This tutorial follows a small protein binder as it is altered step by step against one target, a thioredoxin domain-containing protein from Psychroflexus. Proteins of this family typically carry a redox-active Cys-X-X-Cys motif, seen here as Cys28 to Cys31.

Target sequence: MDYDEFKPMLQAKDEQTLYVFNFWATWCKPCVEELPYFEKINQRYDNVEVTFVSLDFSTKLNELVIPFANKYKLVSNILLLDDTRSFYWIPDVDENWSGAIPATLIFSKNERAFFEKAFTFEELESEIKNRLP

The binder is a minibinder of 81 residues.

Starting design: MNKNYKKIENATLTDKELGDIEVFDAELVKNEDGKTFAFIVAFFEPKTGKYYPLPMDLTEEELEKYDSMEEVIIAVAKKVQ

Co-folded model of the target and the binder:
């Protein structure tokens, strides 16, 4: 999907849900290592909706992205964002984002935070708990 | 365009300003418009610890500035500094 299709998903759809978008790629070692932490958050909190946004090139979907999702038993939402307008859409997601991964956007109707970092589970859970609607 | 920008997979480039750059993938694919190229690059900067997925469109005119894929990669890496 391109950014025009992705951007509408960055709006809170109700007042009771905290949305978590994790930007990752199969070749990004710290991205892959933290995937289970996000899955654990999605399973632990009914009002948190996790979406994994792969930035792998779209030709890698069947070869890499899908096998990775199966290997890590990912059950959260998974998207592939492939848009060559990187210098347009990256700052549109967050003006302070360098484009480096892992990166995480957390938002609700009244909250928004962006993190360009790898999390421990404890760090991630703390940020989630502080922002629950 | 008479330059051949060789695809790169799993290579290390060194630049005097940036230091080492570990490239996982870099290639050019001609877009359907027949006028621009999709530059597909994924790299790691050991100096900063940062991983970058930076696909972008480039015109033939922009590509003419560079003699190799390595030079295109380094130019793009400098843009994110």
């Amino acid at each position: 999907m391109d950014y025009d299709e992705f951007k509408p998903m960055l709006q809170a759809k109700d007042e009771q849900t905290l949305y978590v978008f994790n930007f990752w790629a199969t070749w990004c070692k710290p991205c892959v290592e933290e995937l289970p932490y996000f899955e654990k958050i999605n399973q632990r909190y009914d009002n948190v909706e996790v979406t994994f946004v792969s930035l792998d090139f779209s030709t890698k979907l069947n070869e890499l992205v899908i096998p990775f999702a199966n290997k890590y038993k990912l059950v959260s939402n998974i998207l592939l964002l492939d848009d060559t307008r990187s210098f347009y859409w990256i700052p549109d997601v967050d003006e302070n984002w360098s484009g480096a991964i892992p990166a995480t956007l957390i938002f609700s109707k009244n909250e928004r935070a962006f993190f360009e970092k790898a999390f421990t589970f404890e760090e991630l859970e703390s940020e989630i708990k502080n922002r629950l609607p | 365009m008479n330059k051949n920008y060789k695809k790169i997979e799993n290579a290390t480039l060194t630049d005097k300003e940036l230091g080492d750059i570990e490239v996982f993938d870099a290639e050019l694919v001609k877009n359907e418009d027949g006028k621009t190229f999709a530059f597909i690059v994924a790299f790691f900067e050991p100096k900063t610890g940062k991983y970058y997925p930076l696909p972008m469109d480039l015109t033939e005119e922009e590509l003419e500035k560079y003699d190799s894929m390595e030079e295109v990669i380094i130019a793009v890496a400098k843009k994110v500094q």

The starting design lays its strands across the target's surface near that motif. On strand 4, the binder's Tyr51 rests against the target's Trp27, Cys28 and Pro30, and its backbone hydrogen-bonds with the backbone of Ile101. Next to it, Tyr52 covers Ser98, Gly99 and Ala100, Pro53 sits against Trp27, Leu55 and Ile101, and Lys50 forms a salt bridge with Glu116. Phe24 and Ala42 also touch Trp27, while Ile40 meets Phe57. At the far end of the site, Pro55 and Asp57 reach Thr84, and Met56, Lys79 and Val80 gather around Phe87.

The structures and the outcomes here are all computed; no experiment has tested any of them. Each mutant is compared with the template, meaning the best design so far, and replaces it only if it is predicted to be better.

Describe the change in predicted affinity resulting from Tyr5 to Phe, a substitution in a loop near the binder's N-terminus.

Prediction: Predicted affinity rises, and the mutant becomes the template. Neither Tyr5 nor Phe5 has a steady contact with the target. The substitution removes one hydroxyl and keeps the ring, but the contacts don't explain the gain.

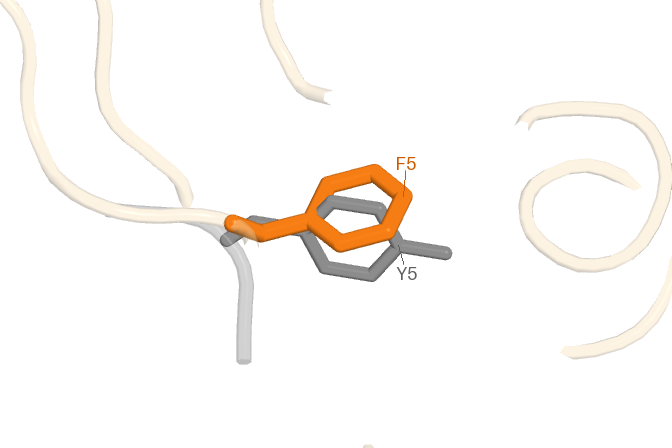
Close-up of Tyr5 to Phe, with the old side chain in gray and the new one in orange; target residues are blue in these close-ups, but none is near enough to be drawn here. These views use one predicted model apiece and draw its polar contacts as dashes; the text goes by what most predictions agree on, which may be fewer bonds.

Determine whether binding rises after Lys50 to Gln and Asp57 to Glu, two substitutions on strand 4.

Prediction: No, it falls, and by a large margin, so the template stays. In the template, Lys50 rests on the target's Ala100 and pairs with Glu116, while Asp57 hydrogen-bonds to Thr84. The mutant has no reliably modelled position on the target, so its new contacts can't be read. Neutral Gln cannot replace the lysine's salt bridge, which may contribute, but the two substitutions are not separated.

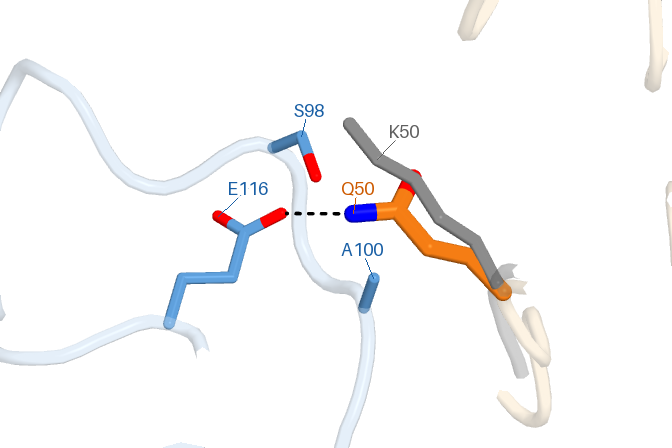
Close-up of Lys50 to Gln, with the target's Ser98, Ala100 and Glu116.

Does Ile40 to Arg, on strand 3, disrupt the binder's association with the target?

Prediction: No, association is promoted, and Arg40 is carried forward. Ile40 touches only the target's Phe57. Arg40 keeps that contact and adds a salt bridge with Asp82. The binder's Glu27 and Ala42 now touch Phe57 too, and Pro55 reaches Asp83. A likely reason for the gain is the new pairing of opposite charges.

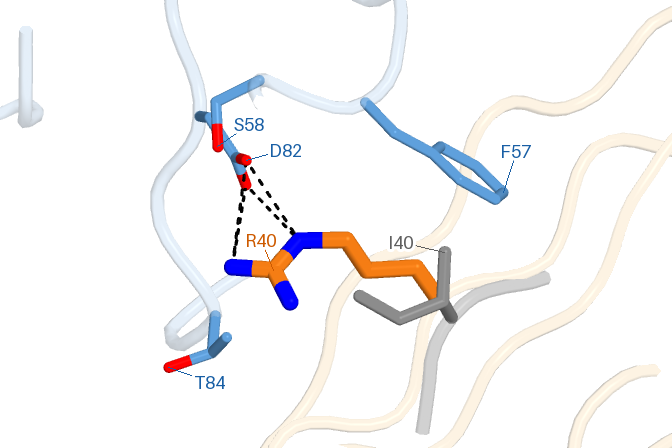
Close-up of Ile40 to Arg, with the target's Phe57, Ser58, Asp82 and Thr84.

Would you expect Pro55 to Gly and Met56 to Val, neighbors on strand 4, to loosen this binder's hold on the target?

Prediction: No, it tightens it, and both substitutions join the template. Pro55 touches the target's Asp83 and Thr84; Gly55 gives up those side-chain contacts but keeps its backbone hydrogen bond to Ser86. Val56 stays against Phe87, as Met56 did, and gains a backbone-to-backbone hydrogen bond with Thr84. That added bond may help, though the pair was tried only together, so neither substitution can claim the gain.

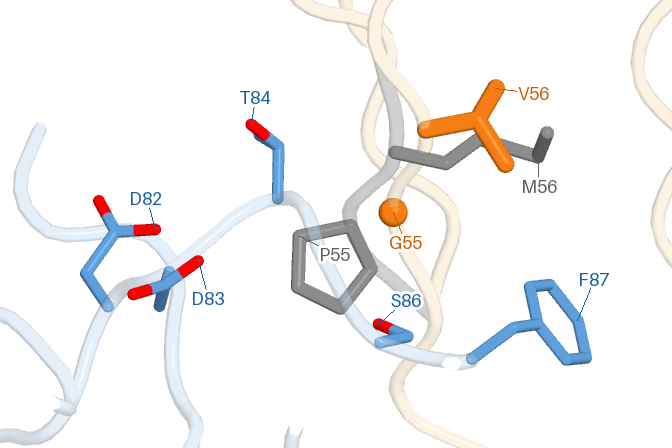
Close-up of Pro55 to Gly and Met56 to Val, with the target's Asp82, Asp83, Thr84, Ser86 and Phe87.

Would swapping the template for the mutant with Phe24 to Gln and Phe43 to Trp improve our hit against the target?

Prediction: No, a setback, and the template stays. Phe24, on strand 2, lies against the target's Trp27, and Gln24 still touches it. Position 43, on strand 3, only grazes Trp27 with either side chain. Elsewhere, Pro53 loses its contact with Trp27, and Leu54 shifts from Phe87 to Ser86. Polar Gln is probably a poorer partner for an aromatic surface than Phe, but the Trp43 substitution could also share the blame.

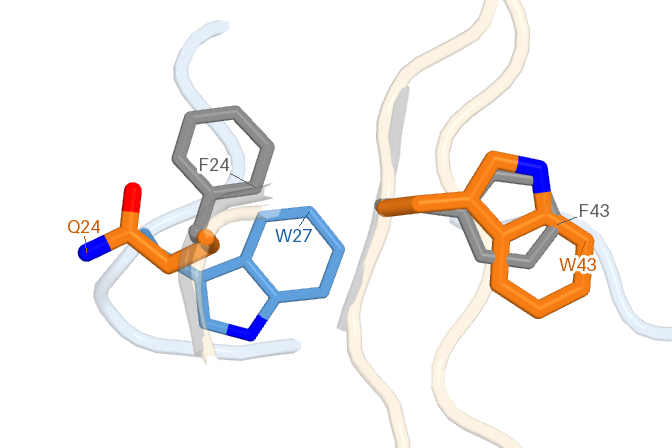
Close-up of Phe24 to Gln and Phe43 to Trp, with the target's Trp27.

True or false: relative to the template, Arg40 to Val and Leu54 to Met would favor binding to the target.

Prediction: False; the pair would disfavor binding, and the template stays. Arg40 touches the target's Phe57 and Thr84 and pairs with Asp82, whereas Val40 keeps only Phe57. Met54 goes the other way, adding Ser86 and Ile90 to Leu54's contact with Phe87. The extra contacts evidently don't make up the difference in the prediction. The lost charge pairing is a plausible cause, but not an isolated one.

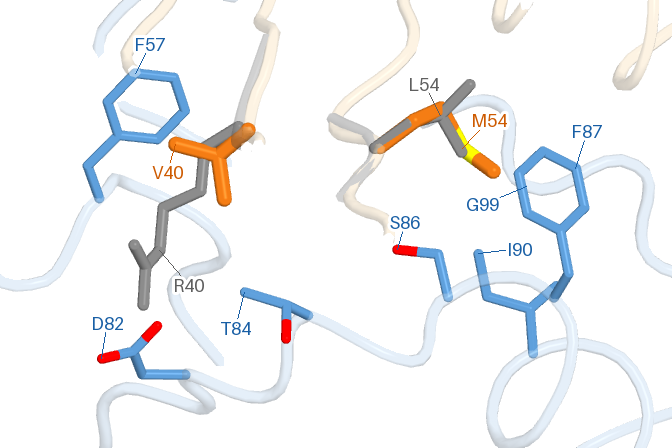
Close-up of Arg40 to Val and Leu54 to Met, with the target's Phe57, Asp82, Thr84, Ser86, Phe87, Ile90 and Gly99.

Describe the change in predicted affinity resulting from Tyr51 to Ile and Tyr52 to Met, side by side on strand 4.

Prediction: Predicted affinity falls sharply, and the template stays. Ile51 keeps every listed contact of Tyr51: the target's Trp27, Cys28 and Pro30, plus the backbone pairing with Ile101. Met52 still touches Gly99 and Ala100 but leaves Ser98, which Lys50 now meets. Leu54 also loses Phe87. The contact changes look small for so large a drop; the loss of two aromatic rings may matter more than the list shows.

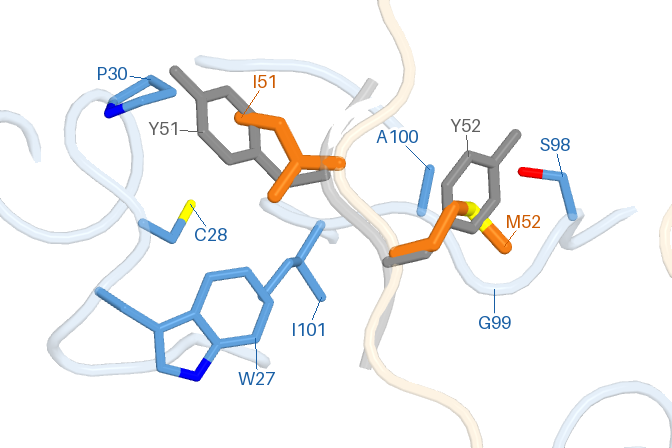
Close-up of Tyr51 to Ile and Tyr52 to Met, with the target's Trp27, Cys28, Pro30, Ser98, Gly99, Ala100 and Ile101.

Determine whether binding rises after Val41 to Ala, on strand 3, and Ile74 to Glu, on helix 2.

Prediction: No, it falls, and the template stays. Position 41 only brushes the target's Phe57 before and after, and position 74 has no steady target contact in either form. Away from the substitutions, Glu27 loses its hydrogen bond to Thr59 and Leu54 its contact with Phe87. Those losses accompany the drop, but the contacts don't show which substitution is responsible.

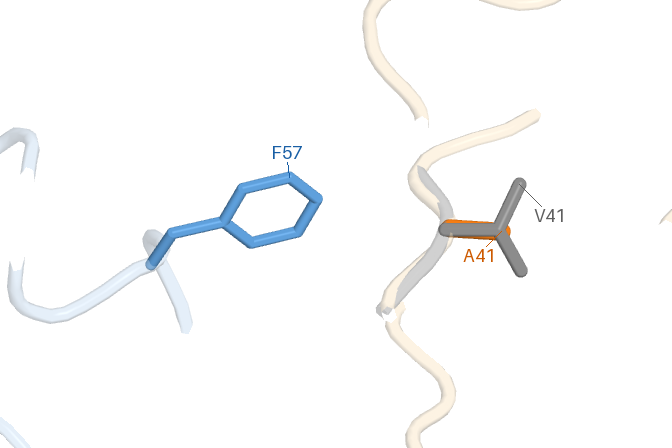
Close-up of Val41 to Ala, with the target's Phe57.

Does the combination of Ala38 to Tyr, on strand 3, and Leu54 to Phe, on strand 4, disrupt the binder's association with the target?

Prediction: Yes, association is strongly disrupted, and the template stays. Yet both new side chains touch more of the target. Tyr38 rests on Thr84, which Ala38 barely reaches, and Phe54 meets Ser86, Phe87, Ile90 and Gly99, where Leu54 meets only Phe87. One possible reading is that the added bulk is hard to accommodate, but the contacts themselves don't explain the result.

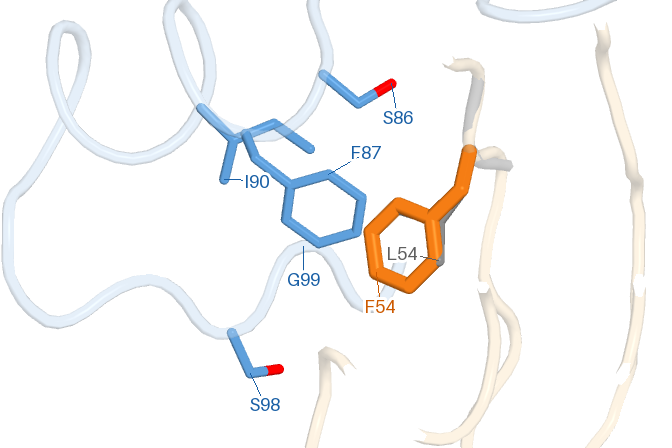
Close-up of Leu54 to Phe, with the target's Ser86, Phe87, Ile90, Ser98 and Gly99.

Would you expect Asp25 to Glu, on strand 2, to loosen this binder's hold on the target?

Prediction: No, the hold is essentially unchanged, and the template stays. Glu25 does what Asp25 did, touching the target's Phe57 and forming a salt bridge with Lys60. Glu27 loses its hydrogen bond to Thr59. The preserved negative charge probably accounts for the similar result.

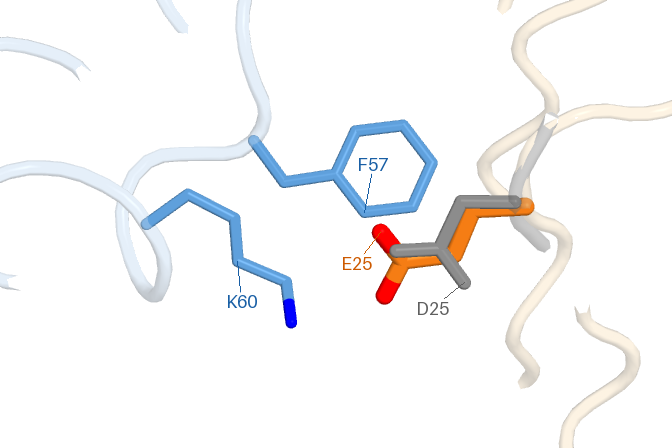
Close-up of Asp25 to Glu, with the target's Phe57 and Lys60.

Would swapping the template for the Asp25 to Ala mutant improve our hit against the target?

Prediction: No, it's a lateral change, and the template stays. Ala25 still touches the target's Phe57 but has no charge to offer Lys60. The binder's Glu9 forms a salt bridge with Lys60 instead, which may compensate.

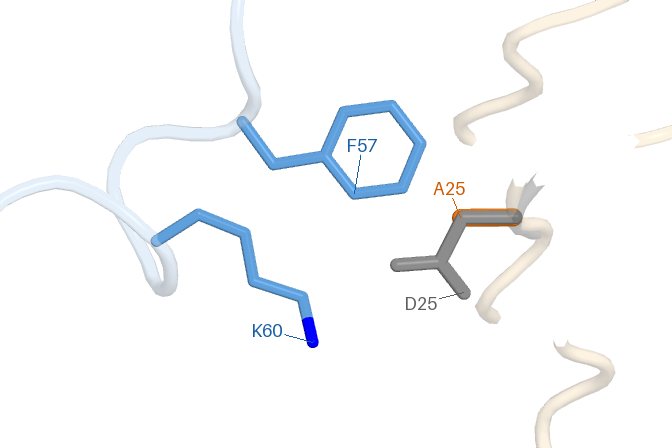
Close-up of Asp25 to Ala, with the target's Phe57 and Lys60.

True or false: relative to the template, Arg40 to Ile and Tyr51 to His would favor binding to the target.

Prediction: False; the pair would disfavor binding, and the template stays. Ile40 keeps the target's Phe57 but gives up Thr84 and the salt bridge with Asp82. His51 retains all of Tyr51's listed contacts, including the backbone pairing with Ile101. Glu27 and Leu54 lose their contacts with Thr59 and Phe87, while Ala38 gains Thr84. The missing charge pair at position 40 is again a reasonable suspect, though His51 can't be cleared.

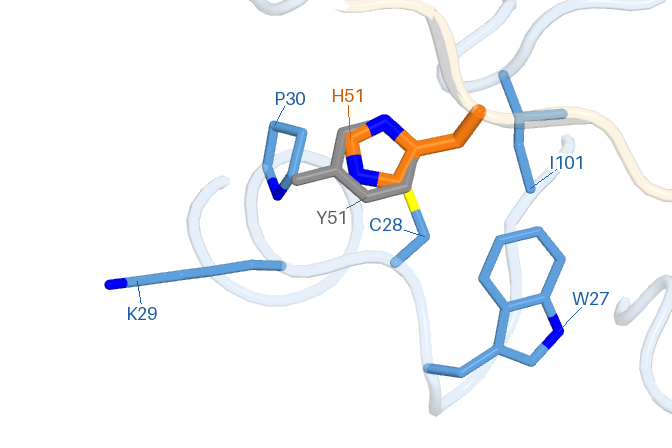
Close-up of Tyr51 to His, with the target's Trp27, Cys28, Lys29, Pro30 and Ile101.

Describe the change in predicted affinity resulting from Phe43 to Ile, on strand 3, and Pro53 to Ile, on strand 4.

Prediction: Predicted affinity falls, and the template stays. Ile53 keeps Pro53's contacts with the target's Trp27 and Leu55 but exchanges Ile101 for Phe57. Position 43 still only grazes Trp27. Glu27 gains a contact with Thr59, and Arg40 one with Asp82. With contacts both gained and lost, the list doesn't account for the drop or assign it to either substitution.

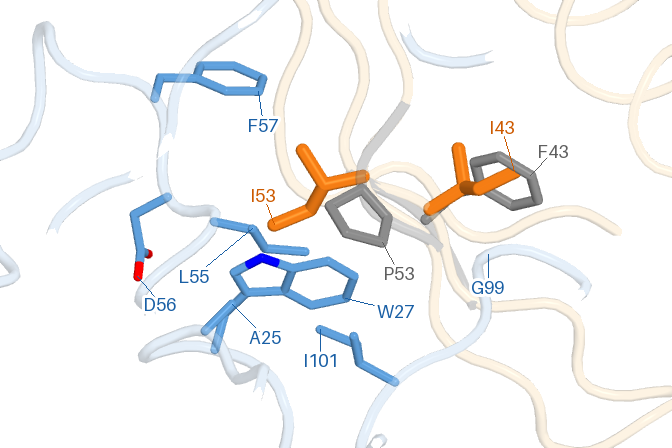
Close-up of Phe43 to Ile and Pro53 to Ile, with the target's Ala25, Trp27, Leu55, Asp56, Phe57, Gly99 and Ile101.

Determine whether binding rises after Lys50 to Gly and Asp57 to Glu, both on strand 4.

Prediction: No, it falls, and the template stays. Gly50 barely meets the target's Ala100 and has no side chain to pair with Glu116. Glu57 keeps the hydrogen bond to Thr84 and lies closer against it. Elsewhere, Glu9 gains a salt bridge with Lys60, and Leu54 loses Phe87. The loss of lysine's charge and reach is the likelier cause, but Glu57 was present as well.

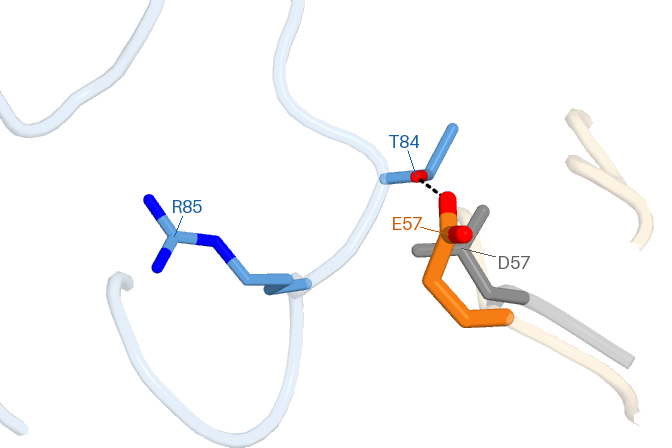
Close-up of Asp57 to Glu, with the target's Thr84 and Arg85.

Does Tyr51 to Phe, on strand 4, disrupt the binder's association with the target?

Prediction: No, association is essentially unaffected, and the template stays. Phe51 holds the same contacts with the target's Trp27, Cys28 and Pro30 and the same backbone pairing with Ile101. The substitution removes only the hydroxyl, which suggests that the ring matters more here than the polar group.

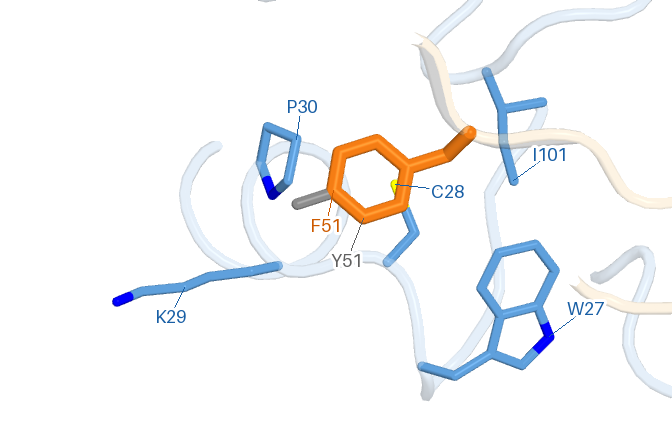
Close-up of Tyr51 to Phe, with the target's Trp27, Cys28, Lys29, Pro30 and Ile101.

Would you expect Asp57 to Thr, on strand 4, to loosen this binder's hold on the target?

Prediction: No, the hold is about the same, and the template stays. Thr57 keeps a hydrogen bond to the target's Thr84 and adds one between the two backbones, while Arg40 gains a contact with Asp82. Thr is polar like Asp, so it can still hydrogen-bond, and the negative charge seems dispensable.

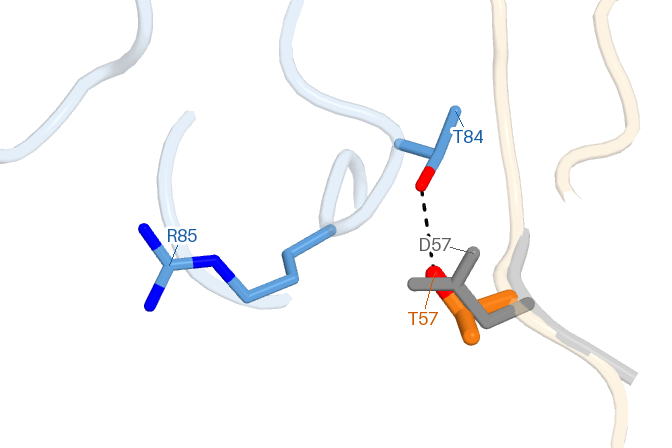
Close-up of Asp57 to Thr, with the target's Thr84 and Arg85.

The best design overall is therefore the template that has stood since Pro55 to Gly and Met56 to Val. It differs from the starting design by those two substitutions plus Tyr5 to Phe and Ile40 to Arg, and it is predicted to bind far better than the start.

Final design: MNKNFKKIENATLTDKELGDIEVFDAELVKNEDGKTFAFRVAFFEPKTGKYYPLGVDLTEEELEKYDSMEEVIIAVAKKVQ

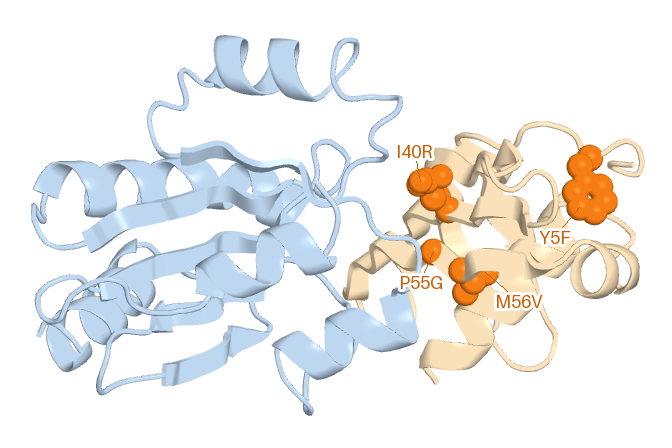
The whole final complex, with the target in pale blue, the binder in pale orange, and the side chains that differ from the start shown as orange spheres.

What does this target want from a binder? The predictions favor a strand 4 that runs along the groove between Trp27 and the loop from Ser98 to Ile101. Position 51 wants an aromatic side chain: Phe serves about as well as Tyr, while Ile and His appear only in weaker pairs. Tyr52 and Pro53 look worth keeping, though their replacements were also tested only in company. Position 50 seems to want a long, positive side chain facing Glu116; both mutants lacking it did worse, but each also carried Glu57.

Position 40 has the clearest case for charge. Arg beside Phe57 and Asp82 improved the design on its own, and the two mutants that returned to a plain hydrophobic residue lost ground, each alongside another substitution. At the far end, Gly55 with Val56 is favored as a pair, keeping backbone hydrogen bonds to Ser86 and Thr84 and a hydrophobic contact with Phe87. Position 57 accepts Asp or Thr, and position 25 tolerates Asp, Glu or Ala, so its salt bridge with Lys60 appears optional.

Some cautions follow. Avoid a polar residue such as Gln at position 24, against Trp27, and be wary of larger side chains at 38 and 54, where more contact did not bring better predicted binding. These warnings too come from paired substitutions, so testing each one alone would be the natural next step.